# Designing a minibinder for a TlpA family disulfide reductase

The target is a TlpA family protein disulfide reductase from Chitinibacteraceae, possibly just one domain of it.

Target sequence: MIKQWLAILSLVASSASWAAPDFWGMSFPDLTGKPQPTKQWQGKMVVLNYWATWCSPCRQEMPEMVQLQKKYQGKVQFIGIAIDDPEPSAKFAKEIGVNYPTLIGSNSAMDLMRAQGNNLGGLPFTVFFDAKGKQVAINVGKISKEQIETQIKKYAP

Starting binder, 78 residues: QYPDDYSEESLKEASEYLKDKLEKLKKSKLSKKKKREKLRMLKFAFRHLARIIKAFPQYKKTAEESLKLIKEIEELLK

Co-folded model of the target and the binder:
């Protein structure tokens, strides 16, 4: 009976390791494979975009994010996490002129998405952080330029 | 749960791309650990497509292909 309770506690502890992955405590490789600690982007409003090259609506929305990064340079930092391989991700990012950091996600990125409120793992997925690093909004599915600007106007300093 | 963001052609394109990646992965010389990581990423992708297609019966054939490939990946992960 004691060993069964210890095994149950061990299983609960393993499940609890998923409880709260924190974007700001994580590091992801960039398109070249270089590790990038996410803490380097604290201090601005952040728009975090999860995407993949096989995701048509992801590809459809990203050109507007490039335009918005240029428009709000200095106030807002866009960051991409590709749930995809580096080579096709780099090819698409180059083709559309992505002008913000692009990271490569794996199992930890998929766990992070769920912790951020995307329980089904849908793409595209957009997360908004205020300048203090607090998650203030999410959008599951394609997001418009207007929807992004609404969040920027509300939360950007 | 925003299925209007895909067309049938874009779902088919995505499915064919991911099928090609799966076949290349099966033939690759990657380590067991790396293959398992990539198989989980492919499973995520096919589950995403299957979920979208479930909402729109007109894409039923593409959904059935994605579900079949999810089952294949689950066997490879055993």
């Amino acid at each position: 009976m004691i060993k069964q309770w210890l095994a149950i506690l061990s299983l609960v502890a393993s499940s609890a390791s998923w409880a709260a992955p924190d974007f700001w405590g994580m590091s992801f490789p960039d398109l070249t494979g270089k590790p990038q600690p996410t803490k380097q982007w604290q201090g601005k409003m952040v728009v975090l975009n999860y995407w993949a090259t096989w995701c048509s609506p992801c590809r459809q929305e990203m050109p507007e994010m490039v335009q918005l990064q240029k428009k709000y340079q200095g106030k807002v930092q866009f960051i991409g996490i590709a749930i995809d391989d580096p080579e096709p991700s780099a090819k698409f990012a180059k083709e559309i002129g992505v002008n913000y950091p692009t990271l490569i996600g794996s199992n930890s990125a998929m766990d992070l998405m769920r912790a951020q409120g995307n329980n089904l793992g849908g793409l595209p997925f957009t997360v908004f952080f205020d300048a203090k690093g607090k998650q203030v909004a999410i959008n599951v599915g394609k997001i418009s330029k207007e929807q992004i600007e609404t969040q920027i106007k509300k939360y950007a300093p | 749960q925003y299925p209007d963001d895909y067309s049938e052609e874009s779902l088919k394109e995505a499915s064919e791309y991911l099928k090609d990646k799966l076949e290349k992965l099966k033939k690759s010389k990657l380590s067991k650990k790396k293959k398992r990581e990539k198989l989980r990423m492919l499973k995520f992708a096919f589950r995403h497509l299957a979920r979208i297609i479930k909402a729109f019966p007109q894409y039923k054939k593409t959904a059935e292909e994605s579900l079949k490939l999810i089952k294949e990946i689950e066997e490879l992960l055993k």

The target's site includes the Trp54–Cys55–Ser56–Pro57 stretch, the Ile83–Asp85 loop, helical Met110 and Met113, the Leu120–Leu123 loop and Val140–Lys142. The binder meets it with an N-terminal loop and two helices.

All structures and binding changes here are computed, not measured. Each variant is made from, and compared with, the reference: the best design so far, initially the starting binder.

## Variant 1

Would Y2S+A45I+H48N be predicted to bind better or worse than the reference?

Result: Worse. Binder Ser2 loses tyrosine's contact with target Val140 and Gly141. In helix 2, Ile45 still touches target Trp54, but Asn48 trades histidine's packing and backbone hydrogen bond to target Leu123 for a bond to Gly121. Losing these rings may leave the site less well covered.

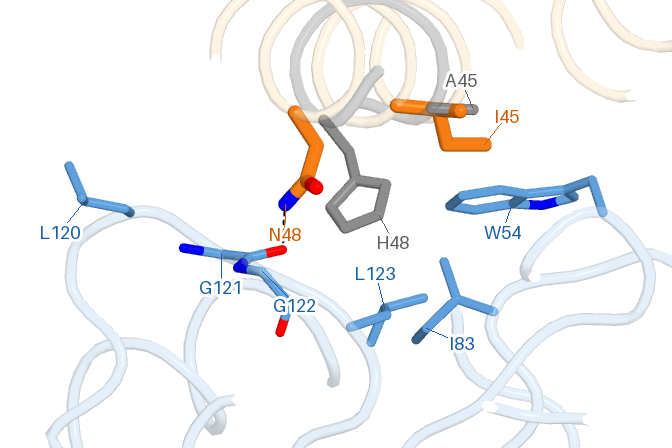
H48N and A45I near target Trp54 and Gly121–Leu123, with old side chains gray, new ones orange and target residues blue. In every panel, a dashed line is a polar contact in that particular model; the text goes by what most predictions agree on, which may be fewer bonds.

## Variant 2

Evaluate the effect of Q1D+L18Q+E37Y on predicted affinity.

Result: Affinity decreases sharply. Binder Tyr37 adds a hydrogen bond to the target's Gly105 backbone, and position 1 stays unengaged. In helix 1, Gln18 still touches target Trp54, while Ala14 loses it. Polar glutamine may suit that ring less well than leucine.

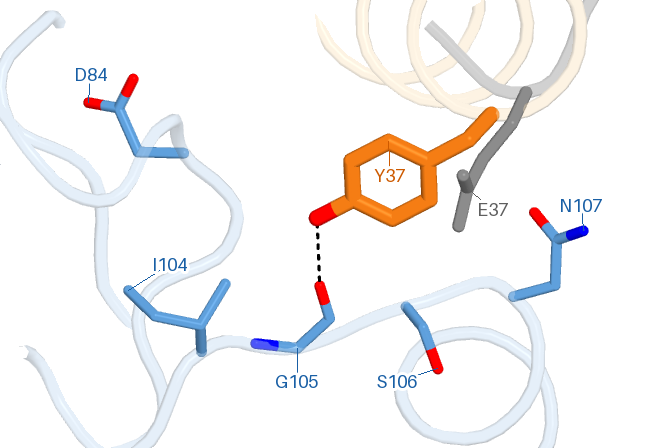
E37Y beside target Gly105 and Ser106.

## Variant 3

Is the binder predicted to bind better with Y6E+S10T+L18W?

Result: No, much worse. Binder Glu6 only grazes target Ser56 and Pro57, where tyrosine rested, and neighboring Asp5 loses its contacts. Thr10 makes no lasting contact, while Trp18 retains target Trp54. The N-terminal loop may need a ring to anchor it.

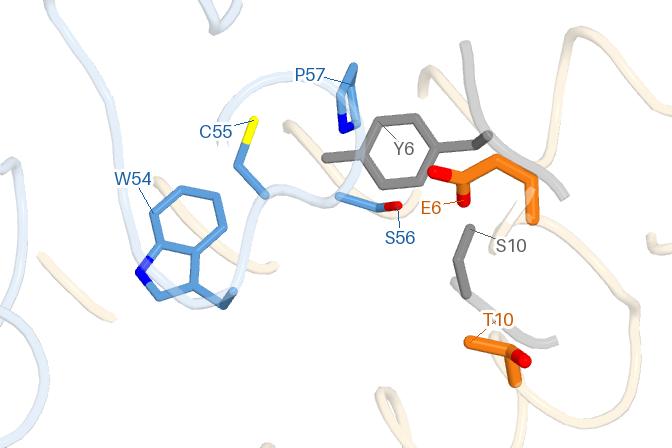
Y6E and S10T near target Ser56 and Pro57.

## Variant 4

True or false: L18Y+R40I+R51K changes predicted binding very little.

Result: False; binding deteriorates greatly. The replaced binder residues touch target Trp54, Asn107 and Leu120, respectively, in the reference. The variant has no reliably modelled position on the target, so contacts cannot explain the loss.

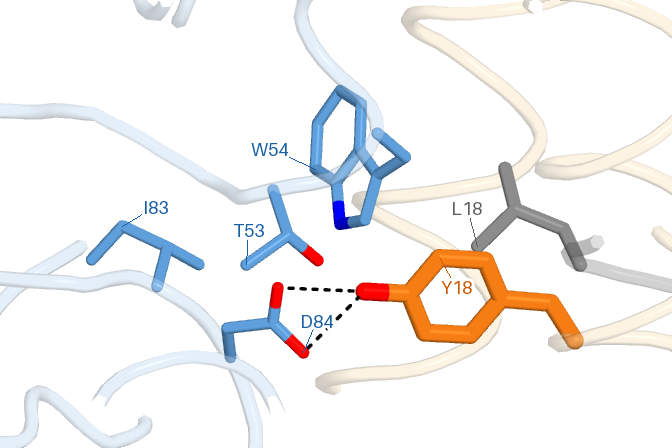
L18Y near target Trp54.

## Variant 5

Would D5T+Y6N+L18Y be expected to bind better or worse than the reference?

Result: Far worse. The mutations replace both binder residues lying against target Pro57 and enlarge one beside target Trp54. The modelled arrangement is again uncertain, leaving the cause open.

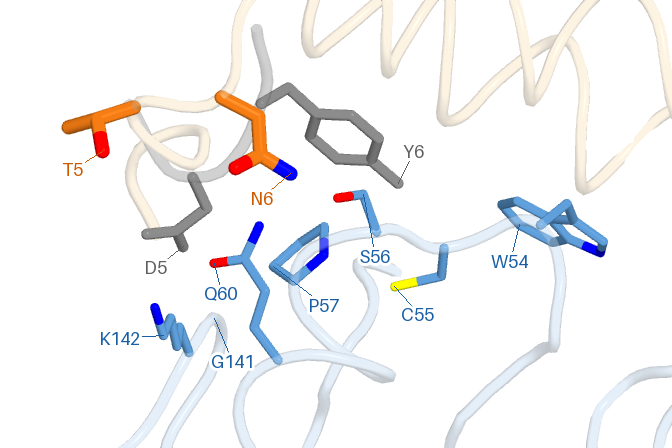
D5T and Y6N near target Ser56, Pro57 and Lys142, with the variant superimposed on the reference pose.

## Variant 6

Evaluate the effect of K21A+M41R+R51F on computed affinity.

Result: No discernible effect. Binder Ala21 gives up the salt bridge to target Asp85, but Arg41 supplies one from helix 2 and hydrogen-bonds to the target's Asp84 backbone. Phe51 keeps contact with target Leu120 without arginine's hydrogen bond. Gains and losses plausibly cancel.

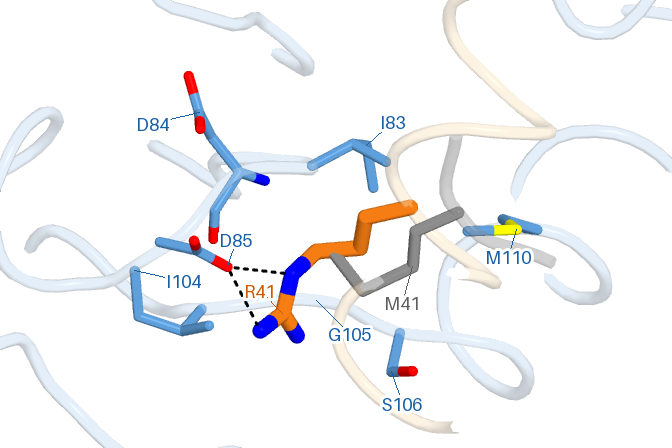
M41R beside target Asp84 and Asp85.

## Variant 7

Does the binder have higher predicted affinity with Y6I+A45L+H48L?

Result: No, far lower. Aliphatic side chains replace the binder rings facing target Pro57 and Leu123, and leucine adds bulk beside target Trp54. Shape may matter more than hydrophobicity alone, but the modelled complex is too uncertain to tell.

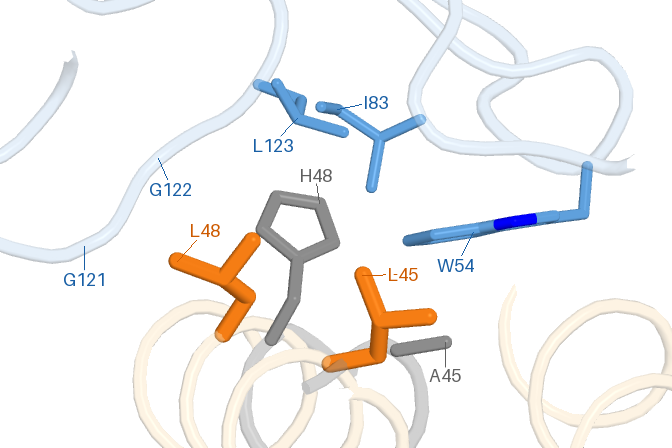
H48L and A45L near target Trp54 and Leu123.

## Variant 8

True or false: Y2H+D5S+L18K leaves predicted binding nearly unchanged.

Result: False; binding deteriorates greatly. Binder Ser5 exchanges contacts with target Pro57 and Lys142 for hydrogen bonds to Ser56 and Gln60, while His2 loses target Val140 and Gly141. Lys18 still touches target Trp54, though its charge may be unwelcome in leucine's place.

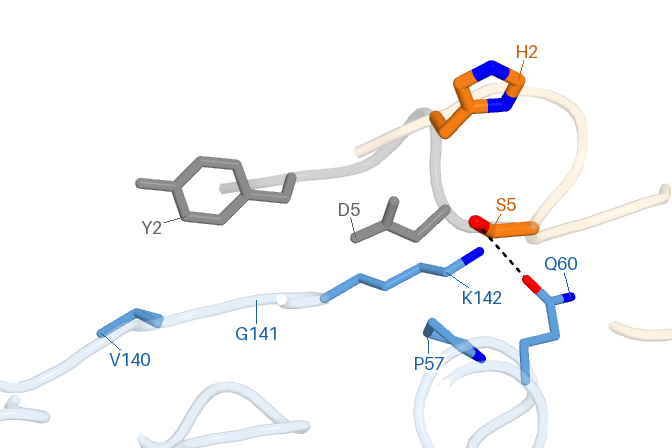
D5S and Y2H near target Gln60 and Val140–Lys142.

## Variant 9

Would K21H+K38L+R40F be predicted to bind better or worse than the reference?

Result: Much worse, with no dependable placement on the target. Both binder lysines that pair with target Asp85 are gone, as is the arginine beside target Asn107. Lost charge pairing is a plausible but unconfirmed cause.

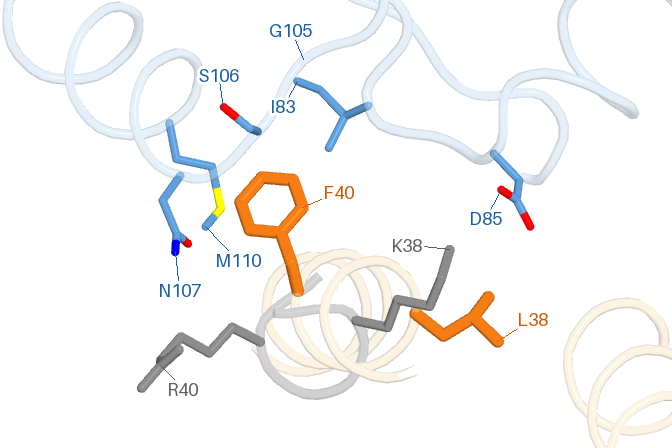
R40F and K38L near target Asn107 and Asp85.

## Variant 10

Evaluate the effect of F44Y+A45L+R51M on predicted affinity.

Result: Affinity decreases. Binder Phe44 nestles among target Trp54, Ile83, Met110, Met113, Gly121 and Leu123; Tyr44 retains only Met110. Its hydroxyl may fit this nonpolar pocket poorly, or Leu45, now reaching target Ile83 and Met110, may displace it. Met51 also loses the hydrogen bond to target Leu120.

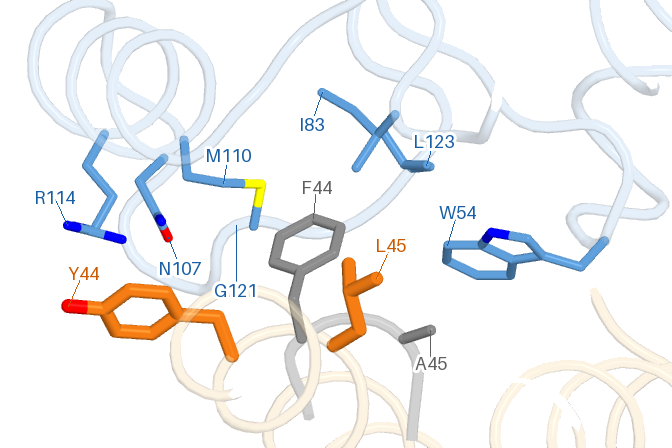
F44Y and A45L near target Trp54, Ile83 and Met110.

## Variant 11

Is the binder expected to bind better with A14G+K21N+E37R?

Result: No, far worse. Binder Gly14 hardly reaches target Trp54, Asn21 loses the salt bridge to target Asp85, and Arg37 keeps glutamate's contact with target Ser106. Helix 1 probably holds less firmly, and glycine may also destabilize it.

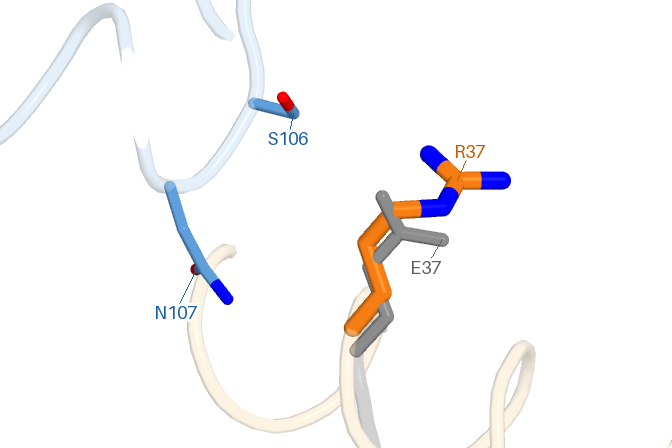
E37R beside target Ser106 and Asn107.

## Variant 12

True or false: E16D+L49F+I53Q changes predicted binding very little.

Result: True. None of these helical binder positions steadily touches the target in the reference. Phe49 now reaches target Trp54 while binder Ala14 loses it, perhaps an even trade.

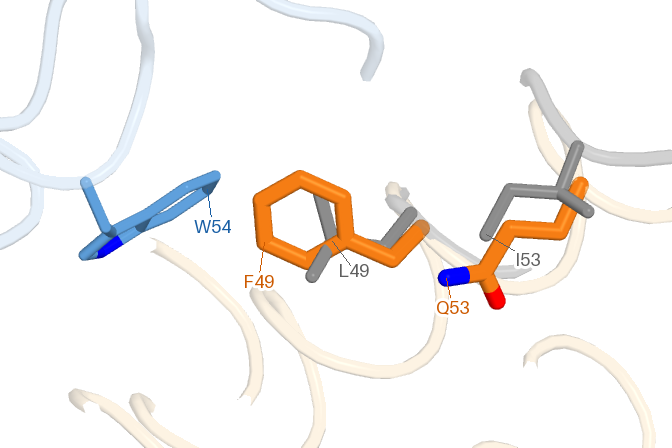
L49F and I53Q, with target Trp54.

## Variant 13

Would K21H+M41N+F44W be predicted to bind better or worse than the reference?

Result: Far worse. The binder shifts, and Trp44 misses target Met113, Gly121 and Leu123, suggesting that it is too large for phenylalanine's pocket. His21 loses the salt bridge to target Asp85, and Asn41 gives up methionine's contact with target Asp84.

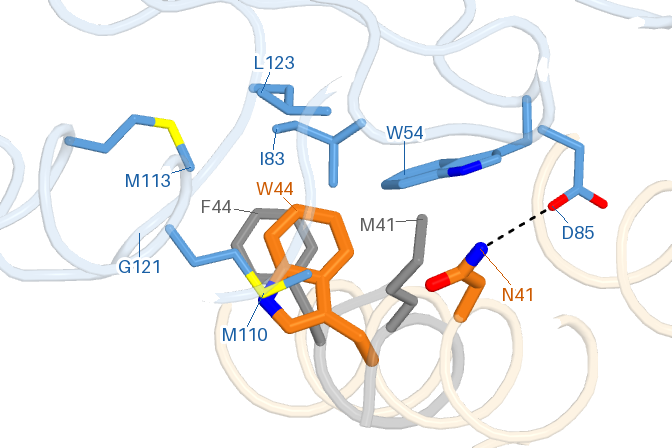
F44W and M41N near target Ile83, Asp85 and Met110.

## Variant 14

Evaluate the effect of Y6W+K21R+R40N on computed affinity.

Result: Affinity increases, and this variant becomes the reference. Binder Trp6 extends tyrosine's coverage of target Ser56 and Pro57 to Trp54 and Cys55. Arg21 keeps the salt bridge to target Asp85 and adds packing, while Asn40 stays against target Asn107. Elsewhere, binder Tyr17 gains a hydrogen bond to target Asp84, and Leu49 reaches target Trp54. The broader ring and guanidinium group may both help, though neither is tested alone.

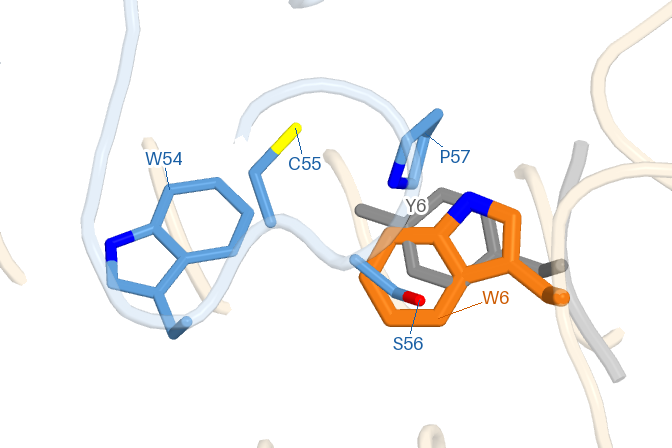
Y6W beside target Trp54, Cys55, Ser56 and Pro57.

## Variant 15

Is the binder predicted to bind better with R21Q+F44M+A45V?

Result: No, much worse. Neutral binder Gln21 loses target Asp85, and Met44 keeps only target Met110, although Val45 still touches target Trp54. A flexible chain probably fills the pocket less well than phenylalanine's flat ring.

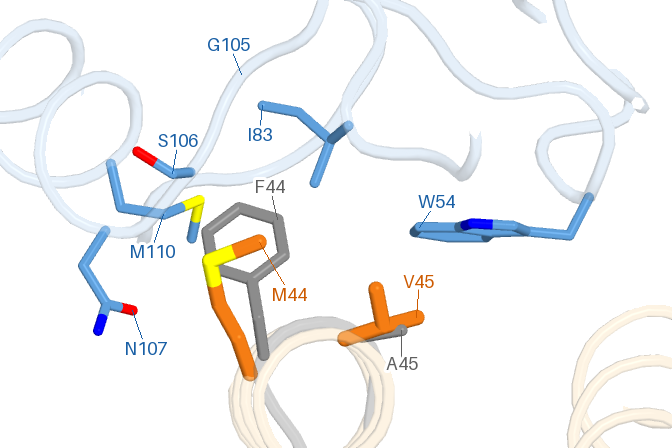
F44M and A45V near target Trp54 and Met110, with the old binder superimposed on the new pose.

## Variant 16

True or false: A14M+Y17F+L49M has little effect on predicted binding.

Result: False; binding deteriorates greatly. Lacking a hydroxyl, binder Phe17 loses the hydrogen bonds to target Thr53 and Asp84. Met14 keeps contact with target Trp54, but Met49 and Trp6 lose it, possibly through crowding by the larger residue 14.

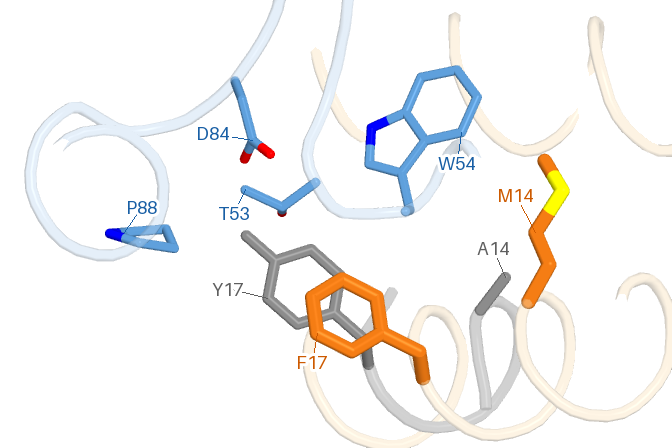
Y17F and A14M near target Thr53, Trp54 and Asp84.

## Variant 17

Would W6Y+A14L+N40R be expected to bind better or worse than the reference?

Result: Far worse. Binder Tyr6 gains a hydrogen bond to the target's Ser56 backbone but loses Trp54 and Cys55. Leu14 and Arg40 keep their target partners, Trp54 and Asn107. Binder Tyr17 loses its hydrogen bonds, hinting that bulk at 14 disturbs the seating of helix 1.

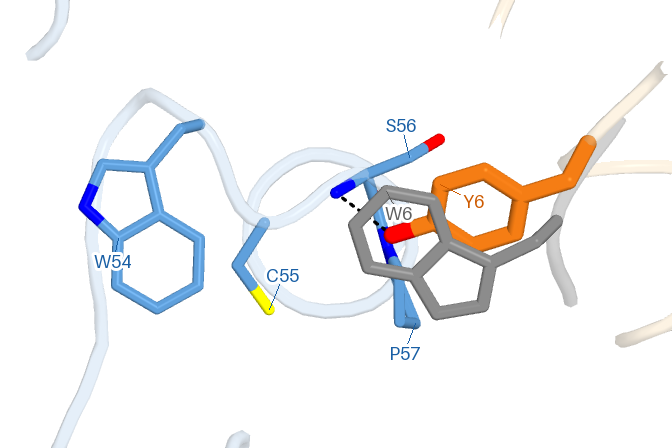
W6Y beside target Trp54–Pro57.

## Variant 18

Evaluate the effect of Y2L+R21P+H48Y on predicted affinity.

Result: Affinity decreases steeply. Binder Leu2 loses target Val140 and Gly141, while Pro21 loses target Asp85 and may distort helix 1. Tyr48 preserves most of histidine's contacts, including the hydrogen bond to target Leu123, so the other mutations seem likelier causes.

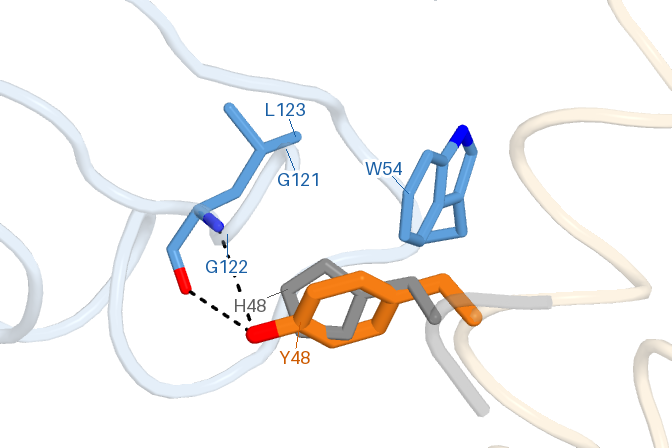
H48Y near target Trp54, Gly122 and Leu123.

## Variant 19

Is the binder predicted to bind better with M41W+H48Y+Y59M?

Result: Yes, better, and these mutations are kept. Where methionine touches target Ile83 and Asp84, binder Trp41 also covers Trp54, Asp85 and Met110, although binder Phe44 loses Trp54. Tyr48 preserves histidine's contacts, and loop position 59 stays unengaged. The broad indole is a plausible contributor, but its effect is not isolated.

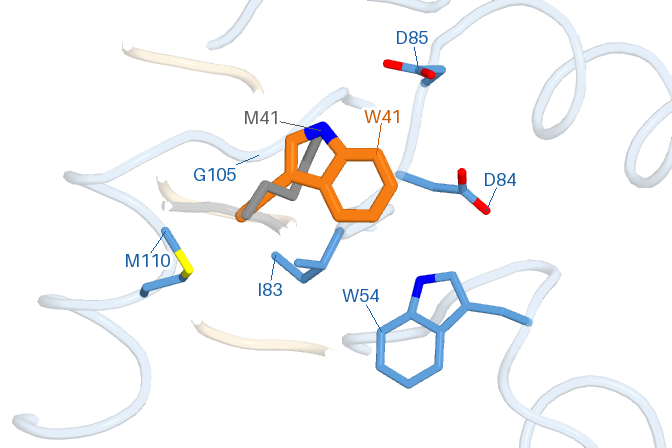
M41W near target Trp54, Ile83–Asp85 and Met110.

## What the predictions favor

The best design is variant 19, carrying Y6W+K21R+R40N+M41W+H48Y+Y59M. It is predicted to bind far better than the starting binder, with a confidently modelled interface.

Final sequence: QYPDDWSEESLKEASEYLKDRLEKLKKSKLSKKKKREKLNWLKFAFRYLARIIKAFPQMKKTAEESLKLIKEIEELLK

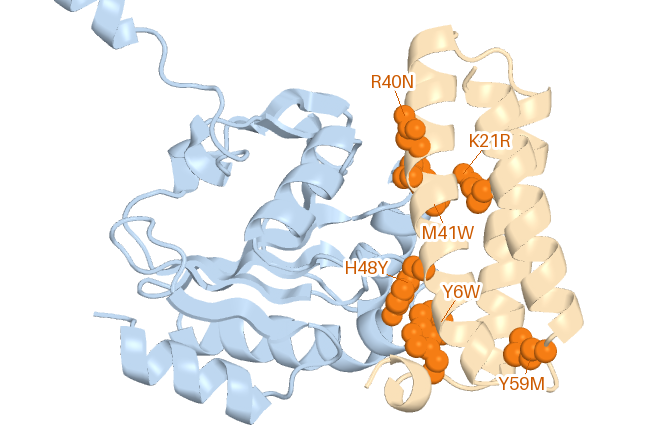
The final complex, with the target pale blue, the binder pale orange and side chains that differ from the start as orange spheres.

Because mutations come in groups, preferences at single positions are inferences. The predictions favor surrounding target Trp54 with binder aromatics (Trp6, Tyr17, Trp41 and Tyr48), supported by Leu18, Leu49 and small alanines at 14 and 45. Binder Phe44 suits the nonpolar pocket formed by target Ile83, Met110, Met113 and Leu123, while Tyr2 covers target Gly122 and Val140.

Around this core, they favor positive binder residues facing target Asp85, here Arg21 and Lys38. Hydrogen bonds run from binder Tyr17 to target Thr53 and Asp84, from Asn40 to target Asn107, and from Tyr48 and Arg51 to the target's Leu123 and Leu120 backbone.

They argue against replacing binder Tyr2, Leu18 or Phe44, removing the ring at 6 or 48, resizing Ala14, enlarging Ala45, or dropping the charge at 21 without supplying another nearby.